The target is a DUF2750 domain-containing protein from Chitinophaga. Its site consists of short strands and their adjoining loops, with part of a helix alongside, and the design placed against it is a 65-residue minibinder.

Target sequence: MNEHKVQSILKLSKEERYGYFVDKIVDFEKVWGLNNDGWAILGDQENSTVMPFWPEEHFAERCISEEWKGYKPQAISLQDFLDKWLPGMEKDNRLVAVFYFPELKENIIISPQELKSAIQEGQKEYL

Starting binder: MKLYPVPYEYISEKASEEEKEEAKEKLKKRLKELGKEDADNIEFEESSFSFNGDPDKGWFIRVIR

Every structure and binding outcome here is predicted, and none is measured. At the start, binder Y4 and V6 make backbone hydrogen bonds with target G43 and I41. Binder residues 49 to 52 lie by target W85, D92 and R94, and the binder's C-terminus meets target N47.

The first mutant combines M1N and P7L. M1, at the binder's N-terminus, rests against target D44, while P7 in the first strand has no lasting contact. With both replacements, interaction with the target is predicted to be favoured. The N1 backbone hydrogen-bonds to target N107, N1 touches target I109, L7 reaches target E67, and Y10 meets target G38. Either replacement could be responsible, and both enter the current lead.

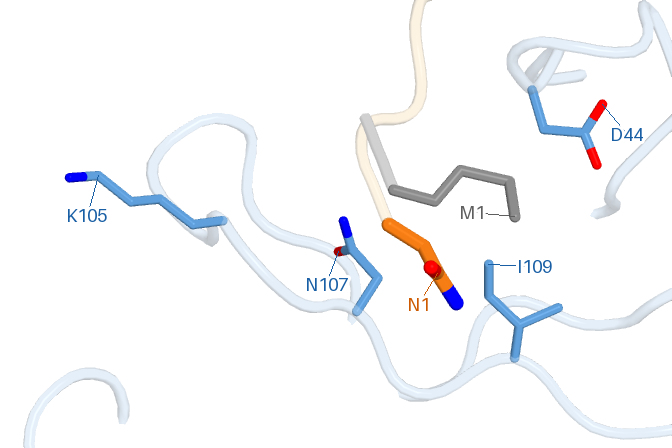
M1N beside target D44, K105, N107 and I109, with the old side chain gray, the new one orange and target residues blue. Each close-up shows one of several predicted models, with close polar atoms joined by dashes; only those that persist from model to model count as bonds in the text.

I64D puts an acid in the binder's C-terminal loop, where I64 leans on target N47. In the modelled complex, this is an affinity-reducing change. D64 only grazes that residue, and N1, P5 and Y10 lose contacts elsewhere. A negative charge may be unwelcome beside a target segment that already carries D44. I64 stays.

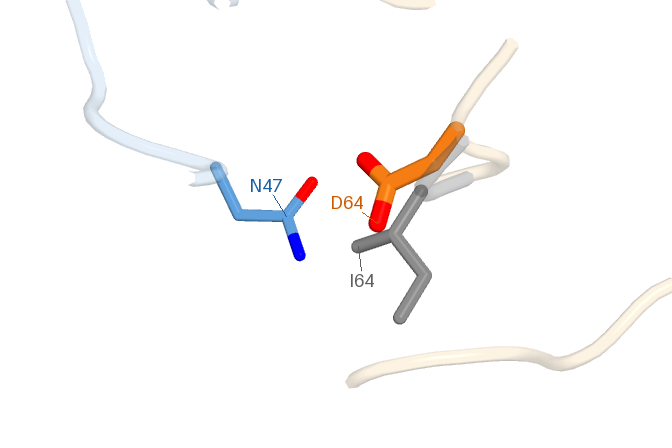
I64D next to target N47.

F49M replaces a second-strand ring that lies against target R94. With it introduced, predicted affinity holds steady. M49 only brushes target D92, while F51 picks up target M89, which may offset the loss. The current lead keeps F49.

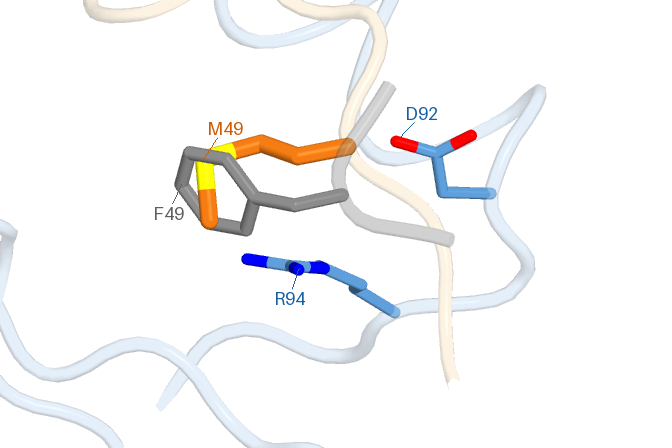
F49M with target D92 and R94.

N52A trims a loop residue that sits against target W85. Benchmarked against the current lead, the mutant ranks about equally for predicted binding. A52 hardly reaches the tryptophan, while Y8 gains target W39 and F49 gains target M51. The amide seems dispensable, but the replacement is not adopted.

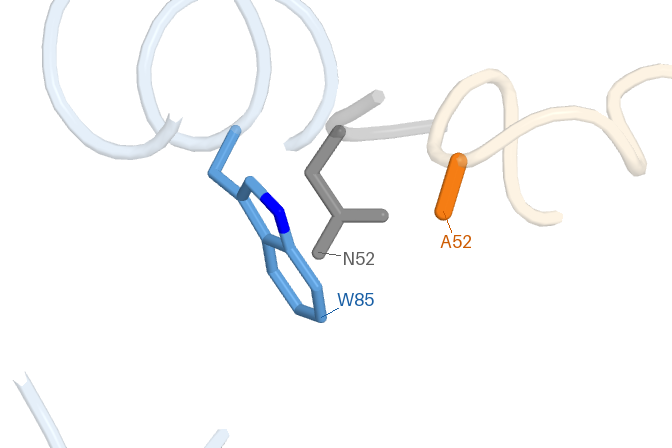
N52A near target W85, with the old binder laid onto the new pose.

V6L and F51M come together. V6 pairs its backbone with target I41 and touches target I41 and L42; F51, in this lead, only skims target G88 and D92. Swapping in the pair is expected to leave a weaker binder. L6 keeps the valine's contacts and adds target G43, and binder M51 meets target W39, but N1 and L3 lose target N107 and P5 loses target L42. The larger leucine may displace the N-terminal segment, though losing the ring could matter as much. Neither is kept.

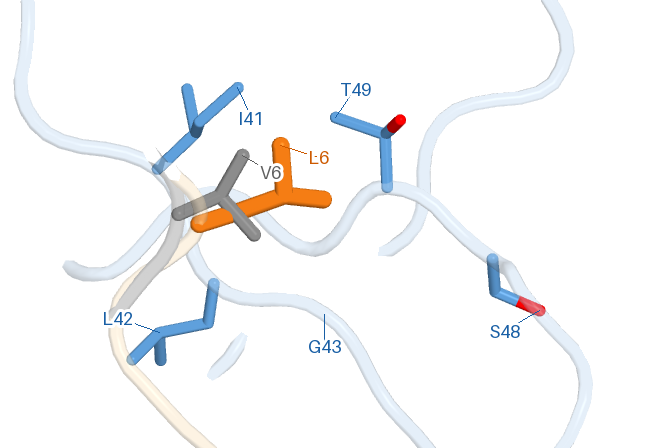
V6L among target I41, L42, G43, S48 and T49.

S50Q lengthens a loop serine that hydrogen-bonds to target D92. The computed interface becomes neither stronger nor weaker. Q50 bonds to the same aspartate through its backbone, which suggests the serine hydroxyl is not required. S50 remains.

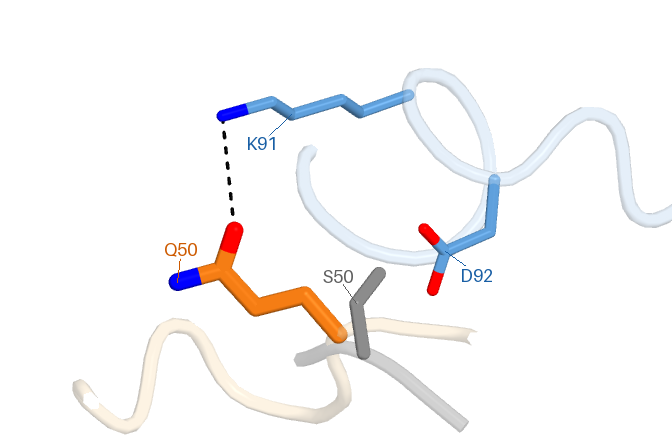
S50Q beside target K91 and D92.

The next mutant carries Y4R and R62E. Y4 lies over target G43 and D44, hydrogen-bonding to their backbones and to target N47; R62, in the third strand, bonds to target T49 and the backbone of target N47. Under these replacements, interaction is predicted to be disfavoured. R4 retains only the backbone pairing with target G43, and E62 makes no lasting contact. Glutamate cannot donate hydrogen bonds as arginine does, and position 4 loses its flat ring, so both plausibly contribute. Both are dropped.

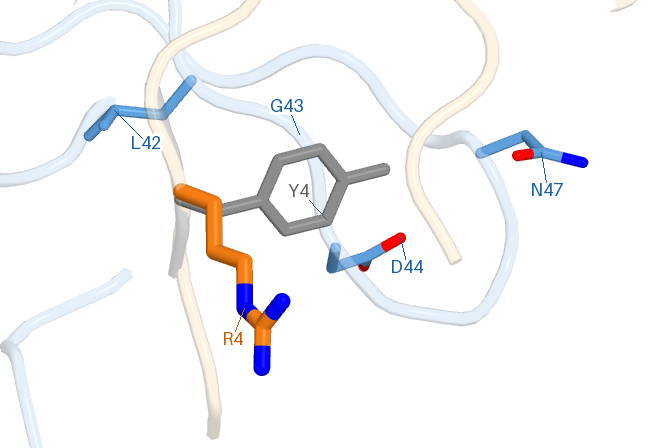
Y4R with target L42, G43, D44 and N47.

F60L changes a third-strand residue that, in the current lead, scarcely reaches target R94. In the modelled complex, it is a strongly affinity-enhancing change. L60 settles against target I41, F49 gains target I41 and T49, and Y8 gains target G38, although N1, P5 and Y10 give up contacts. The smaller side chain probably lets a hydrophobic cluster close around the target isoleucine. This mutant, carrying M1N, P7L and F60L, becomes the current lead.

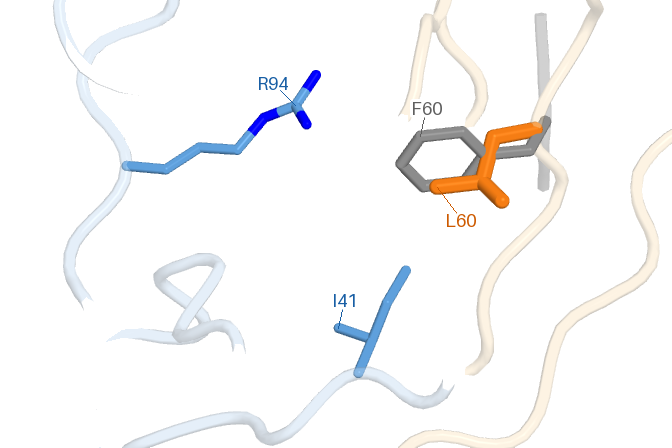
F60L with target I41 and R94.

E45R is paired with S50H. E45, in the second strand, grazes target N47, and the S50 backbone now bonds to target R94. With both introduced, predicted affinity falls sharply. R45 bonds to the backbone of target N47, H50 to target D92, and N1 to target K105 and N107. However, F49 leaves target I41 and T49, and F51 leaves target G38. The added hydrogen bonds apparently cannot repay the lost packing, and the pair is set aside.

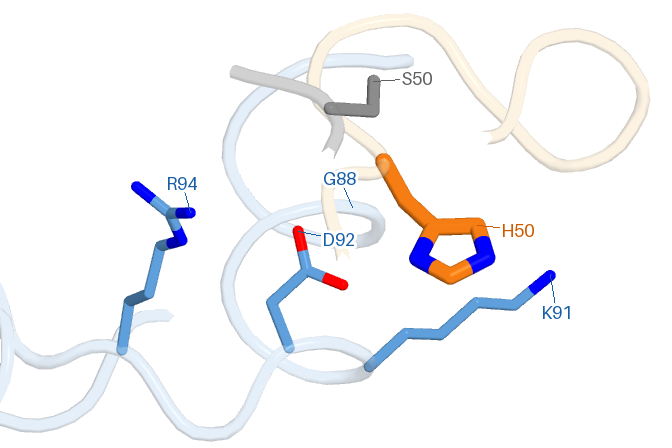
S50H among target G88, K91, D92 and R94.

K2R and R30M follow. K2, in the N-terminal loop, skims target G43, D44 and Q45, and R30 in the helix bonds to the backbone of target E66. Against the current lead, predicted binding ranks about level. R2 stays as peripheral as the lysine, M30 loses contact, and R62 gains a bond to the backbone of target S48. The R30 bond seems to count for little. The lead is unchanged.

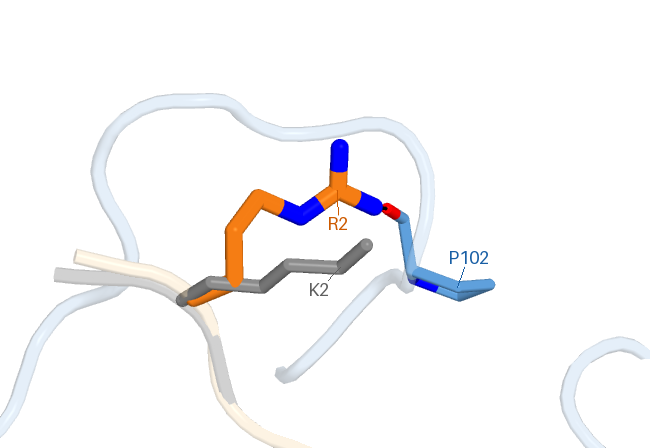
K2R shown with target P102.

I64K places a positive charge where I64 rests on target N47. Swapping it in is expected to leave an equally good binder. K64 makes only glancing contact, and R62 shifts its bond from the backbone of target N47 to that of target S48. Lysine and aspartate both loosen this contact, so the earlier penalty more likely reflects aspartate itself, perhaps its charge. I64 is retained.

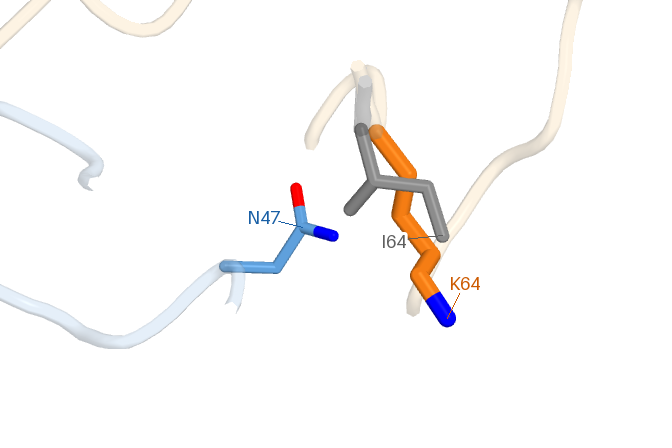
I64K next to target N47.

S50H now appears alone, at the serine whose backbone bonds to target R94. The computed interface becomes weaker. H50 bonds to target D92 instead, F51 loses its backbone bond to target R94, F49 loses target T49, and Y8 loses target G38. Since glutamine is tolerated on the earlier lead, size alone is an unlikely cause; the rigid ring may reposition the loop. The steeper fall with E45R suggests that replacement adds its own cost. S50 stays.

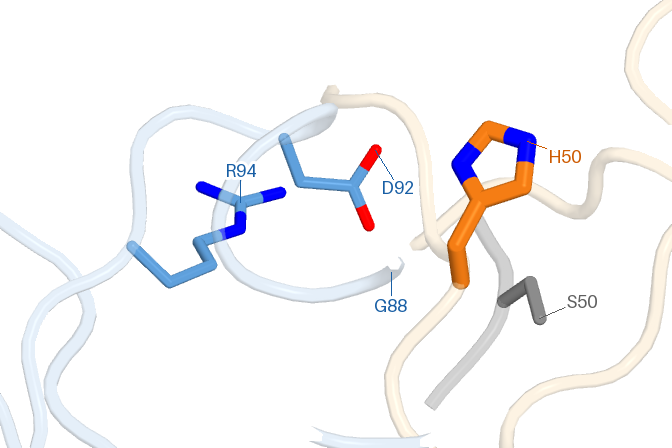
S50H with target G88, D92 and R94.

K2N and I64M alter opposite ends of the binder, where K2 brushes target G43, D44 and Q45 and I64 touches target N47. Interaction with the target is predicted to be essentially unaffected. N2 and M64 reproduce the old contacts, as might be expected of permissive positions at the rim. Neither is carried forward.

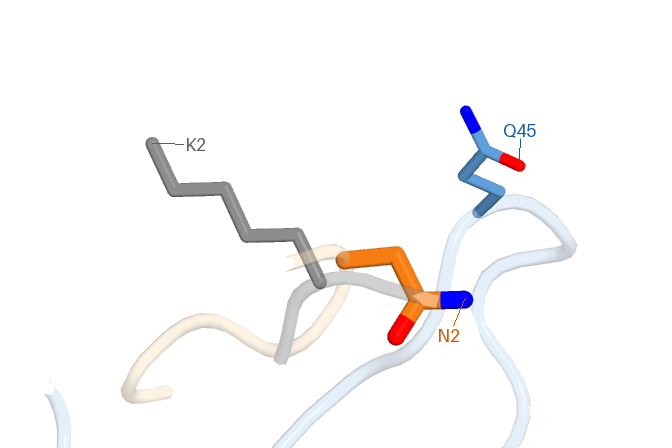
K2N near target Q45.

K2N returns with F51A. K2 is marginal to the site, while F51 now lies against target G38, W39 and I41 and bonds through its backbone to target R94. In the modelled complex, the pair is strongly affinity-reducing. N2 remains marginal, A51 touches only target W85, and F49 and Y8 lose packing too. Because K2N is tolerated alongside I64M, the missing ring is the likelier cause. The lead stands.

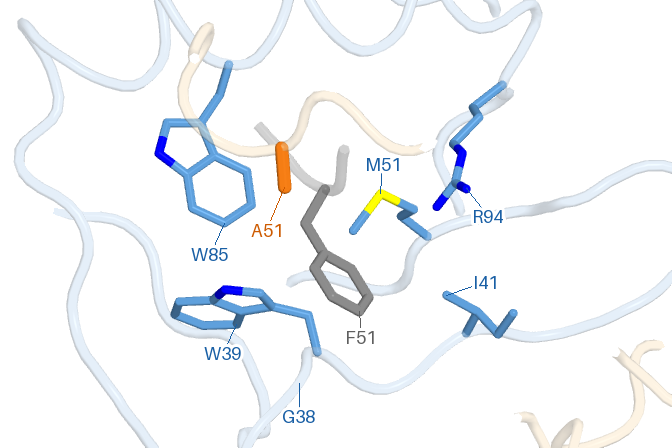
F51A among target G38, W39, I41, M51, W85 and R94.

S47E is combined with S50H. S47, in the second strand, has no regular partner, and the S50 backbone holds target R94. Benchmarked against the current lead, the mutant ranks lower for predicted binding. E47 finds no partner either. H50 keeps the bond to target R94 and adds target D92, but F51 loses its bond to target R94, L60 leaves target I41, and R62 releases target N47. The outcome resembles S50H alone, so histidine may account for it. Neither is kept.

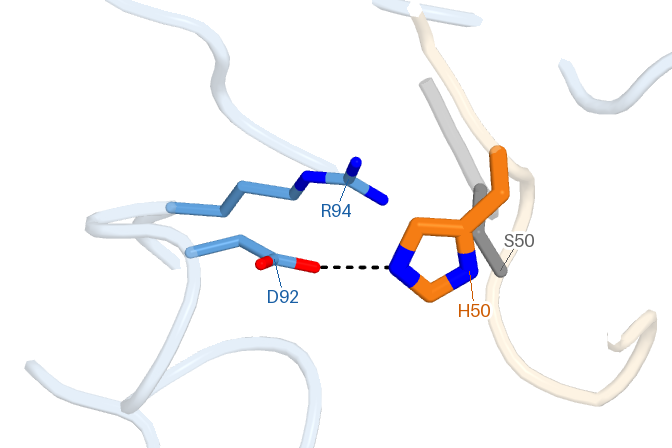
S50H beside target D92 and R94.

F51A and I64K together replace the ring covering target G38, W39 and I41 and the isoleucine on target N47. With them introduced, predicted affinity falls steeply. K64 still touches target N47, but A51 merely grazes target W85, S50 trades target R94 for D92, and Y8 and F49 lose contacts. I64K alone is neutral, which points to F51A, probably because a methyl group cannot fill the ring's place. The mutant is discarded.

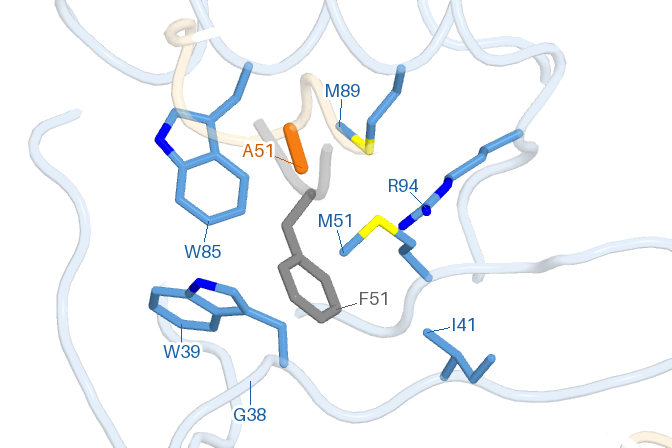
F51A with target G38, W39, I41, M51, W85, M89 and R94.

Y4W and Y8W enlarge two aromatics. Y4 lies on target G43 and D44; Y8, in the first strand, touches target G38 and I41 and bonds to the backbone of target W39. Swapping in both is expected to leave a much weaker binder. The old contacts persist, with W4 adding target Q45 and W8 packing against target W39. Yet F49 loses target T49, S50 loses target R94, and F51 loses target G38. The extra bulk may push residues 49 to 51 out of place, though neither replacement is isolated. Both tyrosines stay.

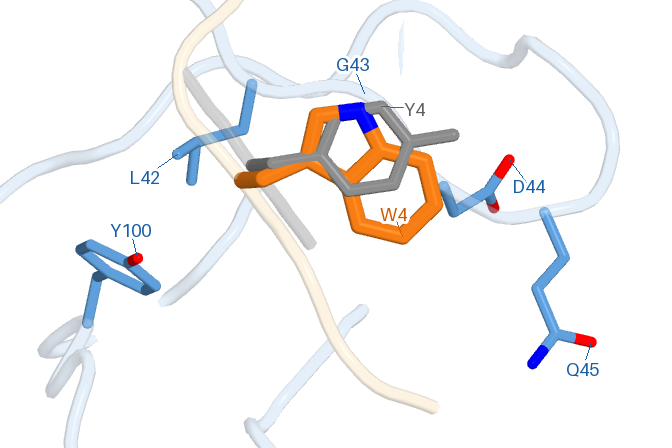
Y4W among target L42, G43, D44, Q45 and Y100.

Y8V and F51A replace two rings that both meet target G38, W39 and I41. Under this pair, the computed interface becomes far weaker. V8 keeps only target I41, and A51 has no lasting contact. Y10 takes over at target G38 and W39, but F49 loses target I41 and T49, and S50 loses target R94. The result resembles the other F51A mutants, so the cost of Y8V itself is unknown. Neither is adopted.

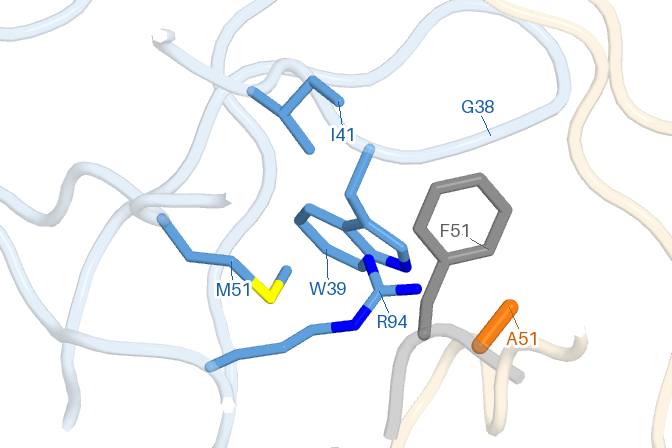
F51A beside target G38, W39, I41, M51 and R94.

The best design overall carries M1N, P7L and F60L. Its predicted binding is far better than that of the starting binder, and its interface is modelled with confidence.

Final binder: NKLYPVLYEYISEKASEEEKEEAKEKLKKRLKELGKEDADNIEFEESSFSFNGDPDKGWLIRVIR

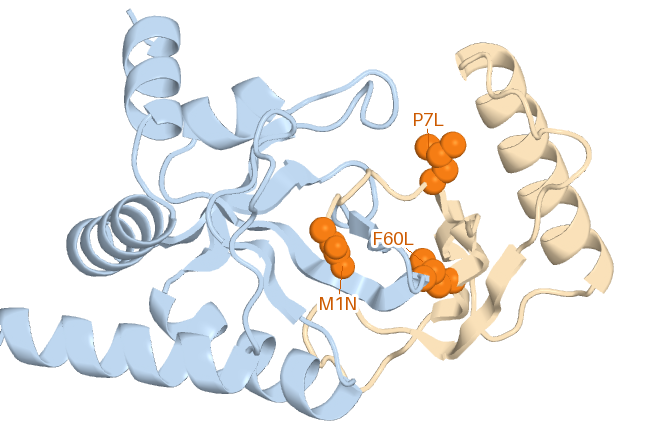
The whole final complex, with the target pale blue, the binder pale orange and side chains that differ from the start as orange spheres.

The predictions favour a binder that surrounds target I41 with closely fitted hydrophobic side chains. Leucine at binder position 60 and phenylalanine at 51 have the clearest support, with V6, Y8 and F49 completing the cluster. Backbone hydrogen bonds frame it, from Y4 and V6 to target G43 and I41, and from S50 and F51 to target R94. R62 donates hydrogen bonds to target N47 and T49, though it is never changed alone. L3 against target L42, Y100 and I109, and the K36 salt bridge to target E67, are present but untested.

Binder positions 2, 30 and 52 appear tolerant, and 64 accepts isoleucine, methionine or lysine. The predictions disfavour alanine at 51, histidine at 50 and aspartate at 64, as well as the pairs V6L with F51M, Y4R with R62E, and Y4W with Y8W. Above all, they favour preserving the packing around target I41 over adding hydrogen bonds at the rim.